# A nanobody against a Flammeovirga lipocalin-like domain-containing protein

The target, a lipocalin-like domain-containing protein from Flammeovirga: MKKQIAYMIIMAVLLFSCEISTKTKKKNSTPKTFEQLQGNYILDSVRFIEILKTDVIPEHTSGKVRIEEDSIFLTFLYSNLTSEVNAKLVMDKDSVTVNEGGVTKAFLVHRKQRIYYVSLDRKAFIPFKKL

The starting nanobody, numbered sequentially along its chain: QVQLVESGGGLVQPGGSLRLSCAASGSLSDVYEVGWYRQAPGEQRESVASMLGFGLKLYADSVKGRFTISRDNAKNTVALQMNSLKPEDTAVYYCHARTIIRGRRIDYWGQGTQVTVSS

Here is the predicted structure of the unmutated complex.
């Protein structure tokens, strides 16, 4: 009976230590800089039309963004063409950049409930609204 | 005014590569979209690849992973790197640019360059 209680206490301590370690690592792996960006987003077609200063965008236009920790996953359909971006967010001074394979591909701009995927020449702004 | 002239087409074996280039006579700095279209005999012209600004590259499913669009504003050029070419890629390829002025969409087209993929 005393030996069995000692084993149960030892096993509980080992499990507790492992659980604390994993929770601590998971918590510490989420950069606070990107905490406000976390979540799922969908193309804001109304805002996109406004940005393009046109009455209509091409048919079959849609998009999704998912941000988890410092990772961004973007899919975008535009006039039957597709783009897929699997990249990292990097803070560069006051700017958030989209970095794929060590190369900056775009900027990410956050305004209220929207994010904008912004081309390097700042001529293309693709708006996504948070779900 | 933008005038577009394509080059780099030709005959290539299946699995080969070609690089198309498009030289612009006017500035591309005011256009929001550049791209490549193609037209095979008896078919409608179709979009192959587009670039919105310098950040977002989009591809047709049939060329994704094989073709890469690029743009060089300093050289005023647009390129299409075409790898792992297949016979079904045989077509006339057209350079395209698009801008919006006073709410109107304006499209500029090149004359086309022939790409033939055949044994």
């Amino acid at each position: 009976m005393k030996k069995q209680i000692a084993y149960m206490i030892i096993m509980a301590v080992l499990l507790f230590s492992c659980e604390i370690s994993t929770k601590t690592k998971k918590k510490n792996s989420t950069p606070k800089t990107f905490e406000q960006l976390q979540g799922n987003y969908i193309l804001d077609s109304v805002r996109f039309i406004e940005i393009l200063k046109t009455d209509v965008i091409p048919e079959h236009t849609s998009g999704k963004v998912r941000i988890e920790e410092d990772s961004i996953f973007l899919t975008f359909l535009y006039s039957n063409l597709t783009s897929e971006v699997n990249a990292k967010l990097v803070m560069d001074k006051d700017s958030v950049t989209v970095n794929e394979g060590g190369v900056t591909k775009a900027f990410l701009v956050h305004r209220k409930q929207r994010i904008y995927y912004v081309s390097l020449d700042r001529k293309a702004f693709i708006p996504f609204k948070k779900l | 005014q933008v005038q577009l002239v394509e080059s780099g087409g030709g005959l290539v074996q299946p699995g080969g590569s070609l690089r198309l280039s498009c030289a612009a006579s006017g500035s591309l700095s005011d256009v929001y979209e550049v791209g490549w279209y193609r037209q095979a005999p008896g078919e409608q012209r179709e979009s192959v690849a587009s670039m919105l600004g310098f950040g977002l590259k989009l591809y047709a499913d049939s060329v994704k992973g094989r073709f890469t669009i690029s743009r060089d504003n300093a050289k005023n050029t647009v390129a299409l790197q075409m790898n792992s070419l297949k016979p079904e890629d045989t077509a006339v390829y057209y350079c395209h640019a698009r801008t919006i002025i006073r709410g109107r969409r304006i499209d500029y087209w090149g004359q086309g360059t022939q790409v033939t993929v055949s044994s």

All structures and binding changes here are computed predictions, not measurements.

## CDR2 and the target's strands

Round 1 makes the replacement S50W in the binder's CDR2, and the variant's affinity probably sinks below that of the starting design, our first incumbent. S50 only grazes target L81, whereas tryptophan rests against it. Meanwhile, binder S29 loses its backbone hydrogen bond to target K123, so the bulky ring may gain its contact by shifting the binder.

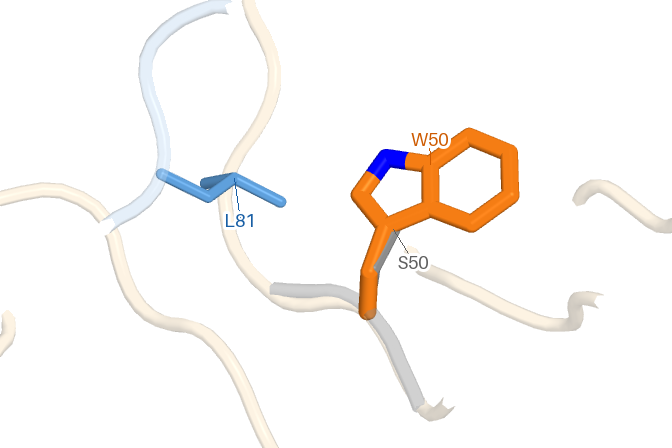
S50W beside target L81, with the old side chain gray, the new one orange and the target blue. Throughout, dashed lines are the polar contacts of just the one model drawn; only those that persist from model to model count as bonds in the text.

Round 2 introduces G53Y and L56N, both in CDR2, and predicted affinity falls steeply. G53 lies lightly against target S119, D121 and A124, while L56 packs against target F76, S83 and Y117. The variant cannot be placed reliably on the target. Tyrosine may crowd the glycine site, or polar asparagine may suit the aromatic patch poorly.

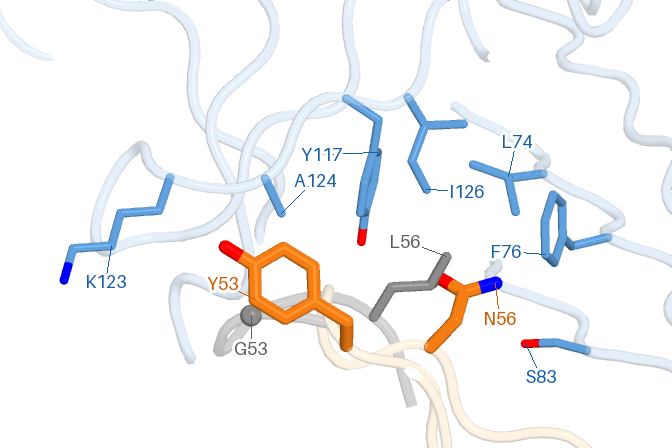
G53Y and L56N among target F76, S83, Y117 and A124.

In round 3, the L52N and Y59D variant is predicted to bind far less tightly than the incumbent. In CDR2, binder L52 leans on target Y78, and Y59 forms a backbone-to-backbone hydrogen bond with target T82. No dependable pose emerges. Asparagine may give up useful hydrophobic contact, and aspartate tends to disfavor strand-like pairing, but we cannot separate their effects.

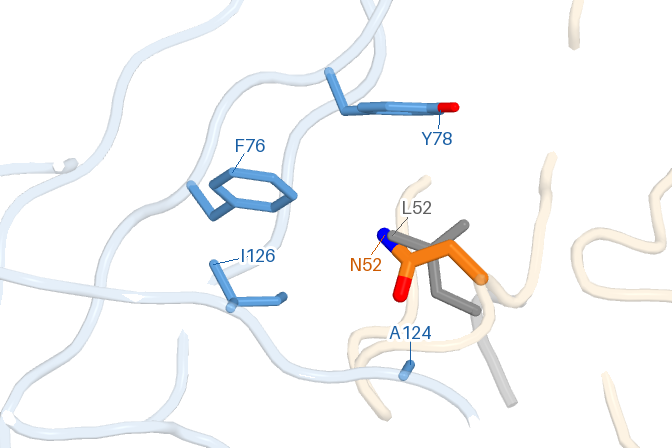
L52N overlaid on the earlier pose, near target F76 and Y78.

Round 4's binder, with L52Y and L58I, should bind far less avidly than the incumbent. Binder L52 meets target Y78, and L58, also in CDR2, nestles against target F76, L81, T82 and S83. The new contacts are uncertain. Both replacements keep considerable hydrophobic surface, which suggests that shape matters at one or both sites.

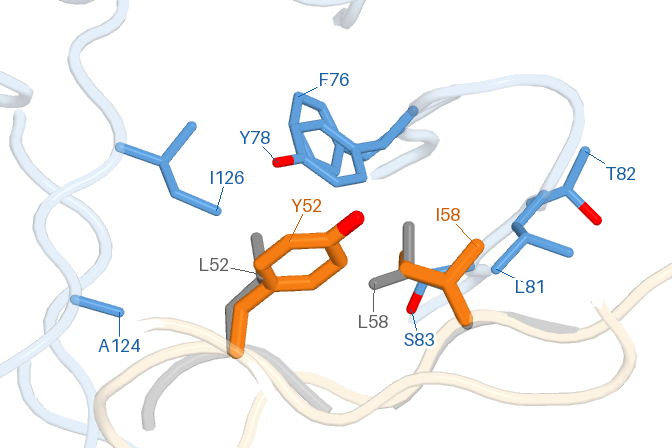
L52Y and L58I overlaid on the earlier pose, with target F76, Y78, L81, T82 and S83.

With L56F and R105Q in place in round 5, predicted binding rises. F56 keeps leucine's contacts with target F76, S83 and Y117 and also reaches L74 and I126. In CDR3, R105 has no lasting partner, while Q105 brushes target L52, K53 and T54. Binder S29 loses its backbone bond to target K123, so that loss need not be decisive. Fuller coverage of the hydrophobic patch is a plausible explanation, although neither replacement is tested alone. Both pass into the new incumbent.

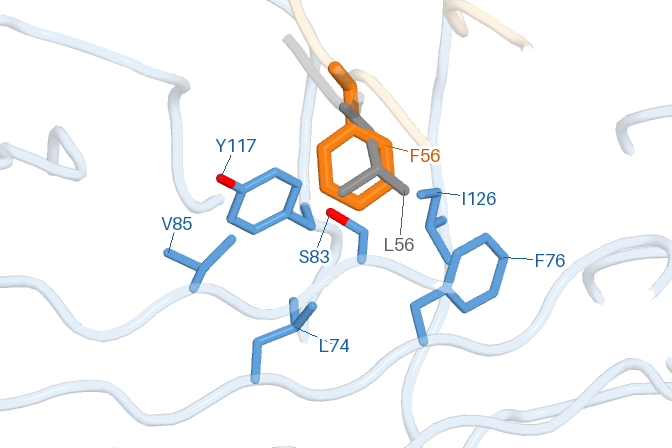
L56F among target L74, F76, S83, Y117 and I126.

Under round 6's L58Y and R98S, modelled binding is far worse. The incumbent uses L58 against target F76 and the L81 to S83 strand, and CDR3's R98 hydrogen-bonds to target Y78. The variant has no trustworthy pose. Tyrosine may be too large for the leucine site, or serine too short to replace arginine's bond.

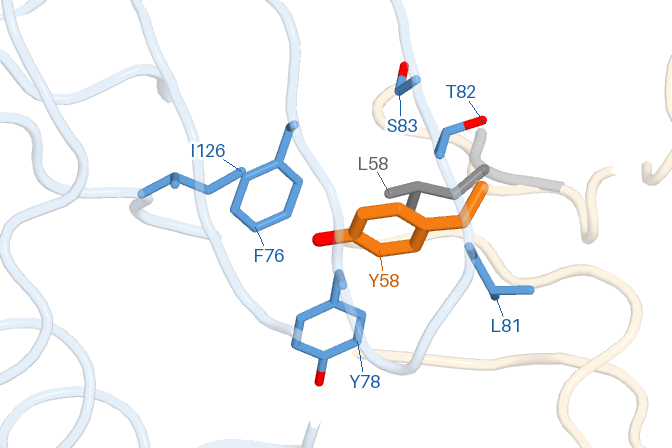
L58Y overlaid on the earlier pose, beside target F76, L81, T82 and S83.

Round 7 pairs F54S with L58Y, and affinity probably sinks far below the incumbent's. F54, in CDR2, rests on target loop residue D121 and hydrogen-bonds to it through the binder backbone. The variant's placement is unresolved. A second steep loss involving L58Y casts suspicion on that replacement without clearing F54S.

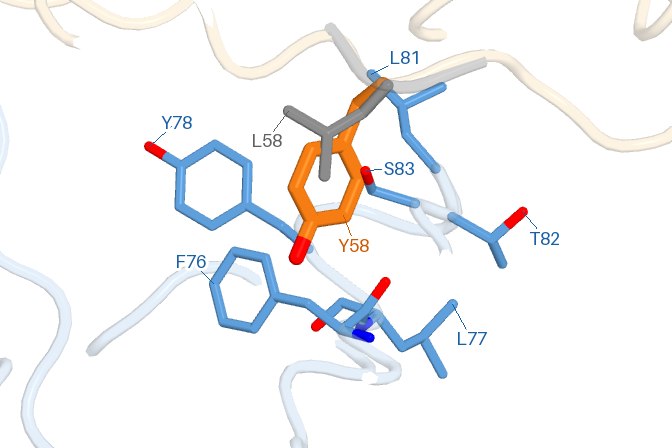
L58Y superimposed on the earlier pose, near target F76, Y78 and L81.

With S29Q and F54N introduced in round 8, computed affinity falls sharply. S29, in CDR1, only skims target D121 and K123, while F54 engages D121 more closely. Asparagine could in principle keep the backbone bond. Without a reliable new pose, the contacts do not explain so large a loss.

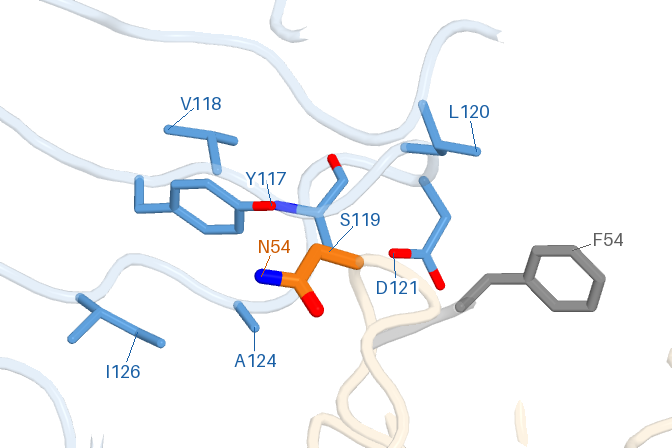
F54N overlaid on the earlier pose, by target S119, L120 and D121.

Round 9's variant, carrying L58W and R104D, is expected to bind much less tightly than the incumbent. R104, in CDR3, has no persistent target contact, whereas L58 sits against target F76 and the L81 to S83 strand. No convincing complex is found. Crowding by tryptophan seems the likelier cause, though the charge reversal could contribute.

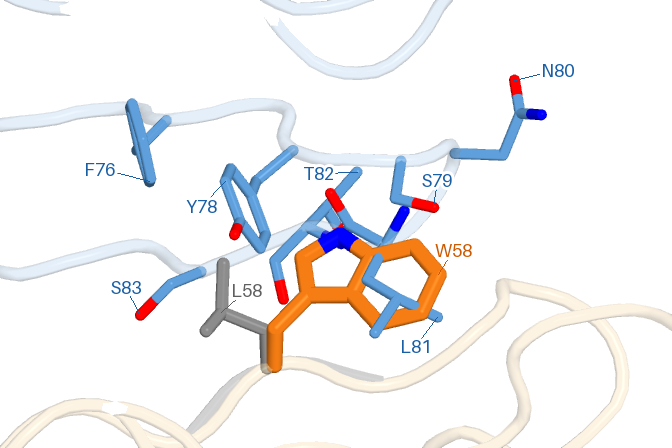
L58W overlaid on the earlier pose, among target F76, Y78, L81 and S83.

## The CDRs and the target's loops

The binder with G55S and I100S, in round 10, should bind more avidly than the incumbent. In CDR2, G55 has no regular partner, but S55 hydrogen-bonds to the backbone of target L120. In CDR3, I100 lies against target L52 and K53, whereas S100 bonds to the K53 backbone and touches T54. Small hydroxyl groups plausibly suit these loops, whose backbones offer polar partners.

Other contacts shift too. Binder G103 and Q105 gain backbone hydrogen bonds to target D55, and framework D61 bonds to target T82. Binder D30 loses its salt bridge to target K123, and binder Y32 leaves target K123 and A124. The credit belongs to the pair of replacements, and both are carried forward.

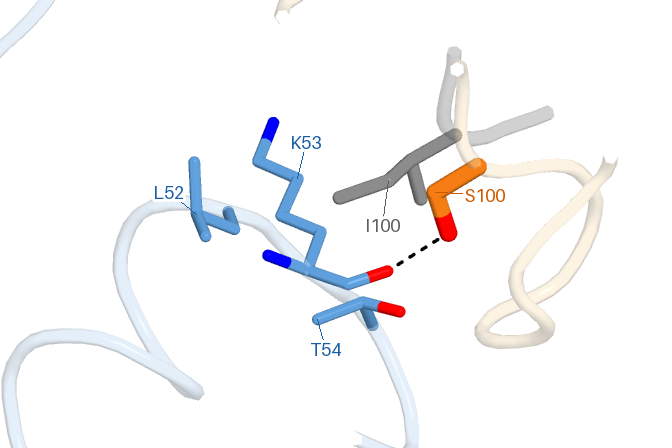
I100S beside target L52, K53 and T54, with the old binder overlaid on the new pose.

With D30G in place in round 11, predicted binding stays about level. Neither residue holds a steady target contact at this CDR1 position, and with the salt bridge already gone there is probably little to lose. Binder S47 gains a backbone bond to target N80 and binder L58 reaches target Y78, without evident benefit. The incumbent keeps D30.

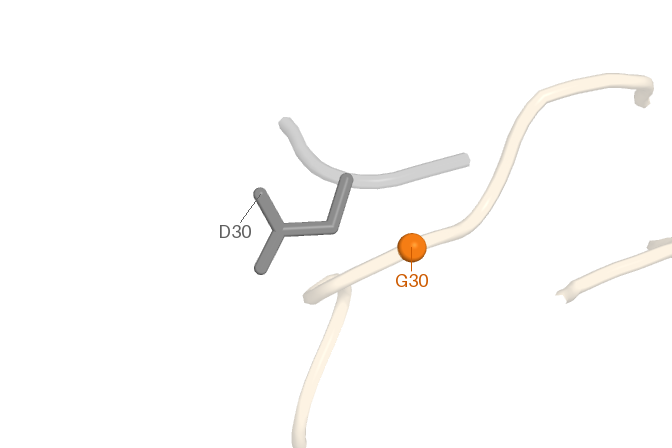
D30G, with no target residue near enough to draw.

## The aromatic patch and surrounding loops

Under F56R and L58Y in round 12, computed binding is far worse. Binder F56 and L58 both lie against target F76 and S83, and F56 also covers target Y117 and I126. The variant finds no reliable pose. Burying arginine's charge there would probably be costly, but L58Y is already suspect.

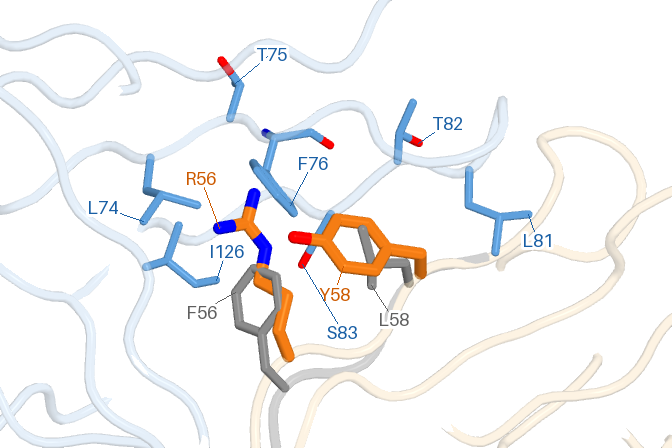
F56R and L58Y overlaid on the earlier pose, with target L74, F76, L81, S83 and I126.

Round 13 tests L52A alone, and affinity probably drops far below the incumbent's. Binder L52 here spans target F76 and Y78, while alanine keeps only Y78. Binder L58 picks up contact with Y78, but three other contacts disappear: binder F54's packing with target D121, D61's bond to target T82 and Q105's backbone bond to target D55. This single replacement suggests that leucine's bulk helps seat the wider interface.

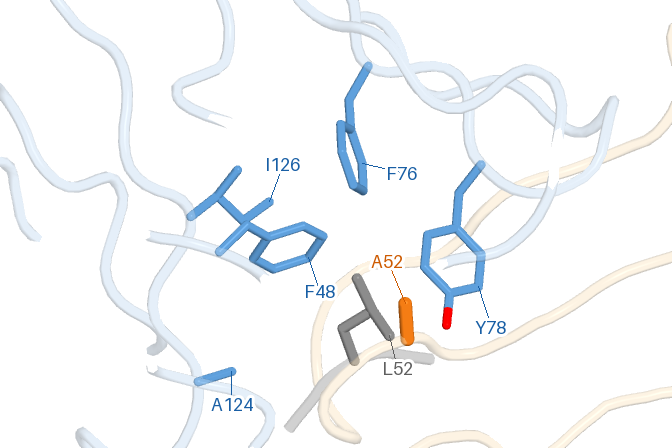
L52A near target F48, F76, Y78, A124 and I126.

Round 14 introduces F56R and Q105R, and expected affinity falls steeply. In the incumbent, F56 covers the hydrophobic patch, while Q105 touches target V56 and bonds through its backbone to target D55. The new arrangement is uncertain. The starting design docks with arginine at 105, so charge at 56 seems the likelier problem.

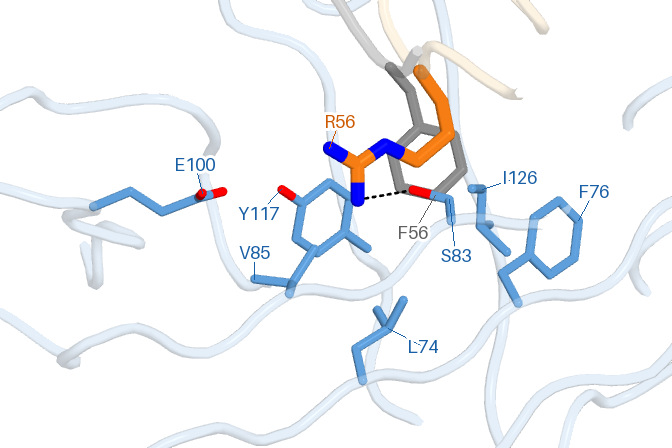
F56R among target L74, F76, V85, Y117 and I126.

In round 15, the F54D variant is predicted to bind more tightly than the incumbent, and it takes over. Like phenylalanine, D54 packs against target D121 and bonds to it through the binder backbone. It adds contact with target L120 and hydrogen bonds to the backbones of L120 and D121. Binder S47 also gains a backbone bond to target N80.

Notice that two negative side chains now lie close together. The carboxylate's bonds to the loop backbone apparently outweigh that repulsion. Serine and asparagine may accept such bonds less well, but each is tried only alongside another replacement.

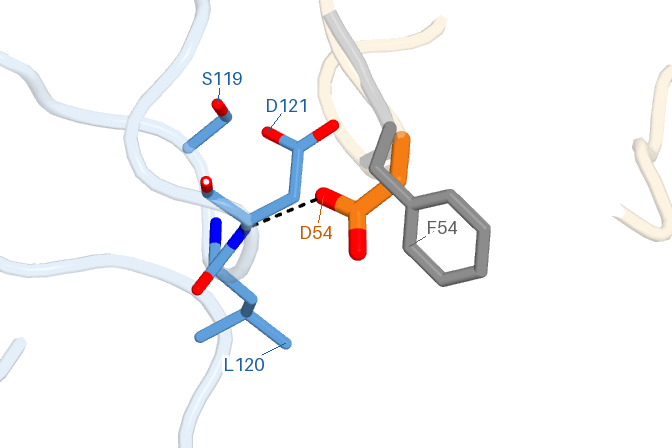
F54D against target S119, L120 and D121.

Round 16's binder, with F56R and Q105E, should bind far less avidly than the incumbent. F56 contacts target L74, F76, S83, Y117 and I126, while Q105 touches target V56 and makes backbone bonds to T54 and D55. No credible pose results. Glutamate may be repelled by target D55, but F56R accompanies a large loss with three different partners, which points toward the charge at 56.

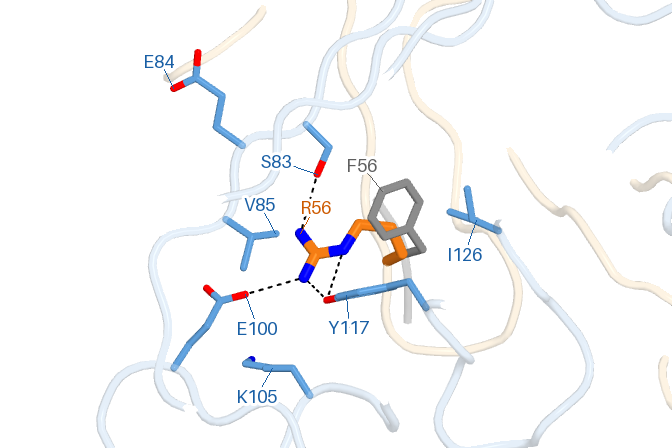
F56R near target S83, V85, Y117 and I126.

## The whole interface

The best design is the round 15 variant, carrying F54D, G55S, L56F, I100S and R105Q. It is predicted to bind far better than the start, with a confidently modelled interface.

Its sequence: QVQLVESGGGLVQPGGSLRLSCAASGSLSDVYEVGWYRQAPGEQRESVASMLGDSFKLYADSVKGRFTISRDNAKNTVALQMNSLKPEDTAVYYCHARTSIRGRQIDYWGQGTQVTVSS

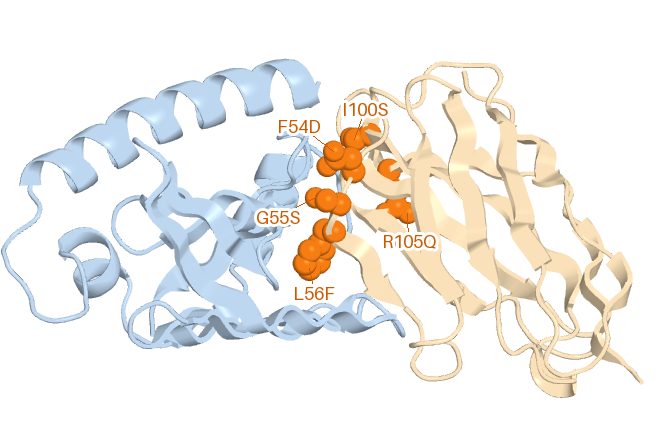
The final complex, with the target pale blue, the binder pale orange and the side chains that differ from the start as orange spheres.

The predictions favor a hydrophobic CDR2 center against the target's strands: leucine at binder 52 on target Y78, phenylalanine at 56 over target L74, F76, Y117 and I126, and leucine at 58 between target F76 and L81. Hydrogen bonds surround it, from the binder's K57 and Y59 backbones to target S83 and T82, from framework D61 and K64 to target T82, and from binder E33 to target Y78.

Toward the target's loops, they favor small polar side chains that bond to backbone: aspartate at binder 54 and serine at 55 near target L120, and serine at 100 near target K53. The backbone of binder G103 and Q105 engages target D55. Of the retained replacements, only F54D is tested alone.

The predictions disfavor shrinking binder L52 to alanine and placing tryptophan at 50. Evidence from paired replacements also argues against asparagine or arginine at 56, and against isoleucine or large aromatic rings at 58.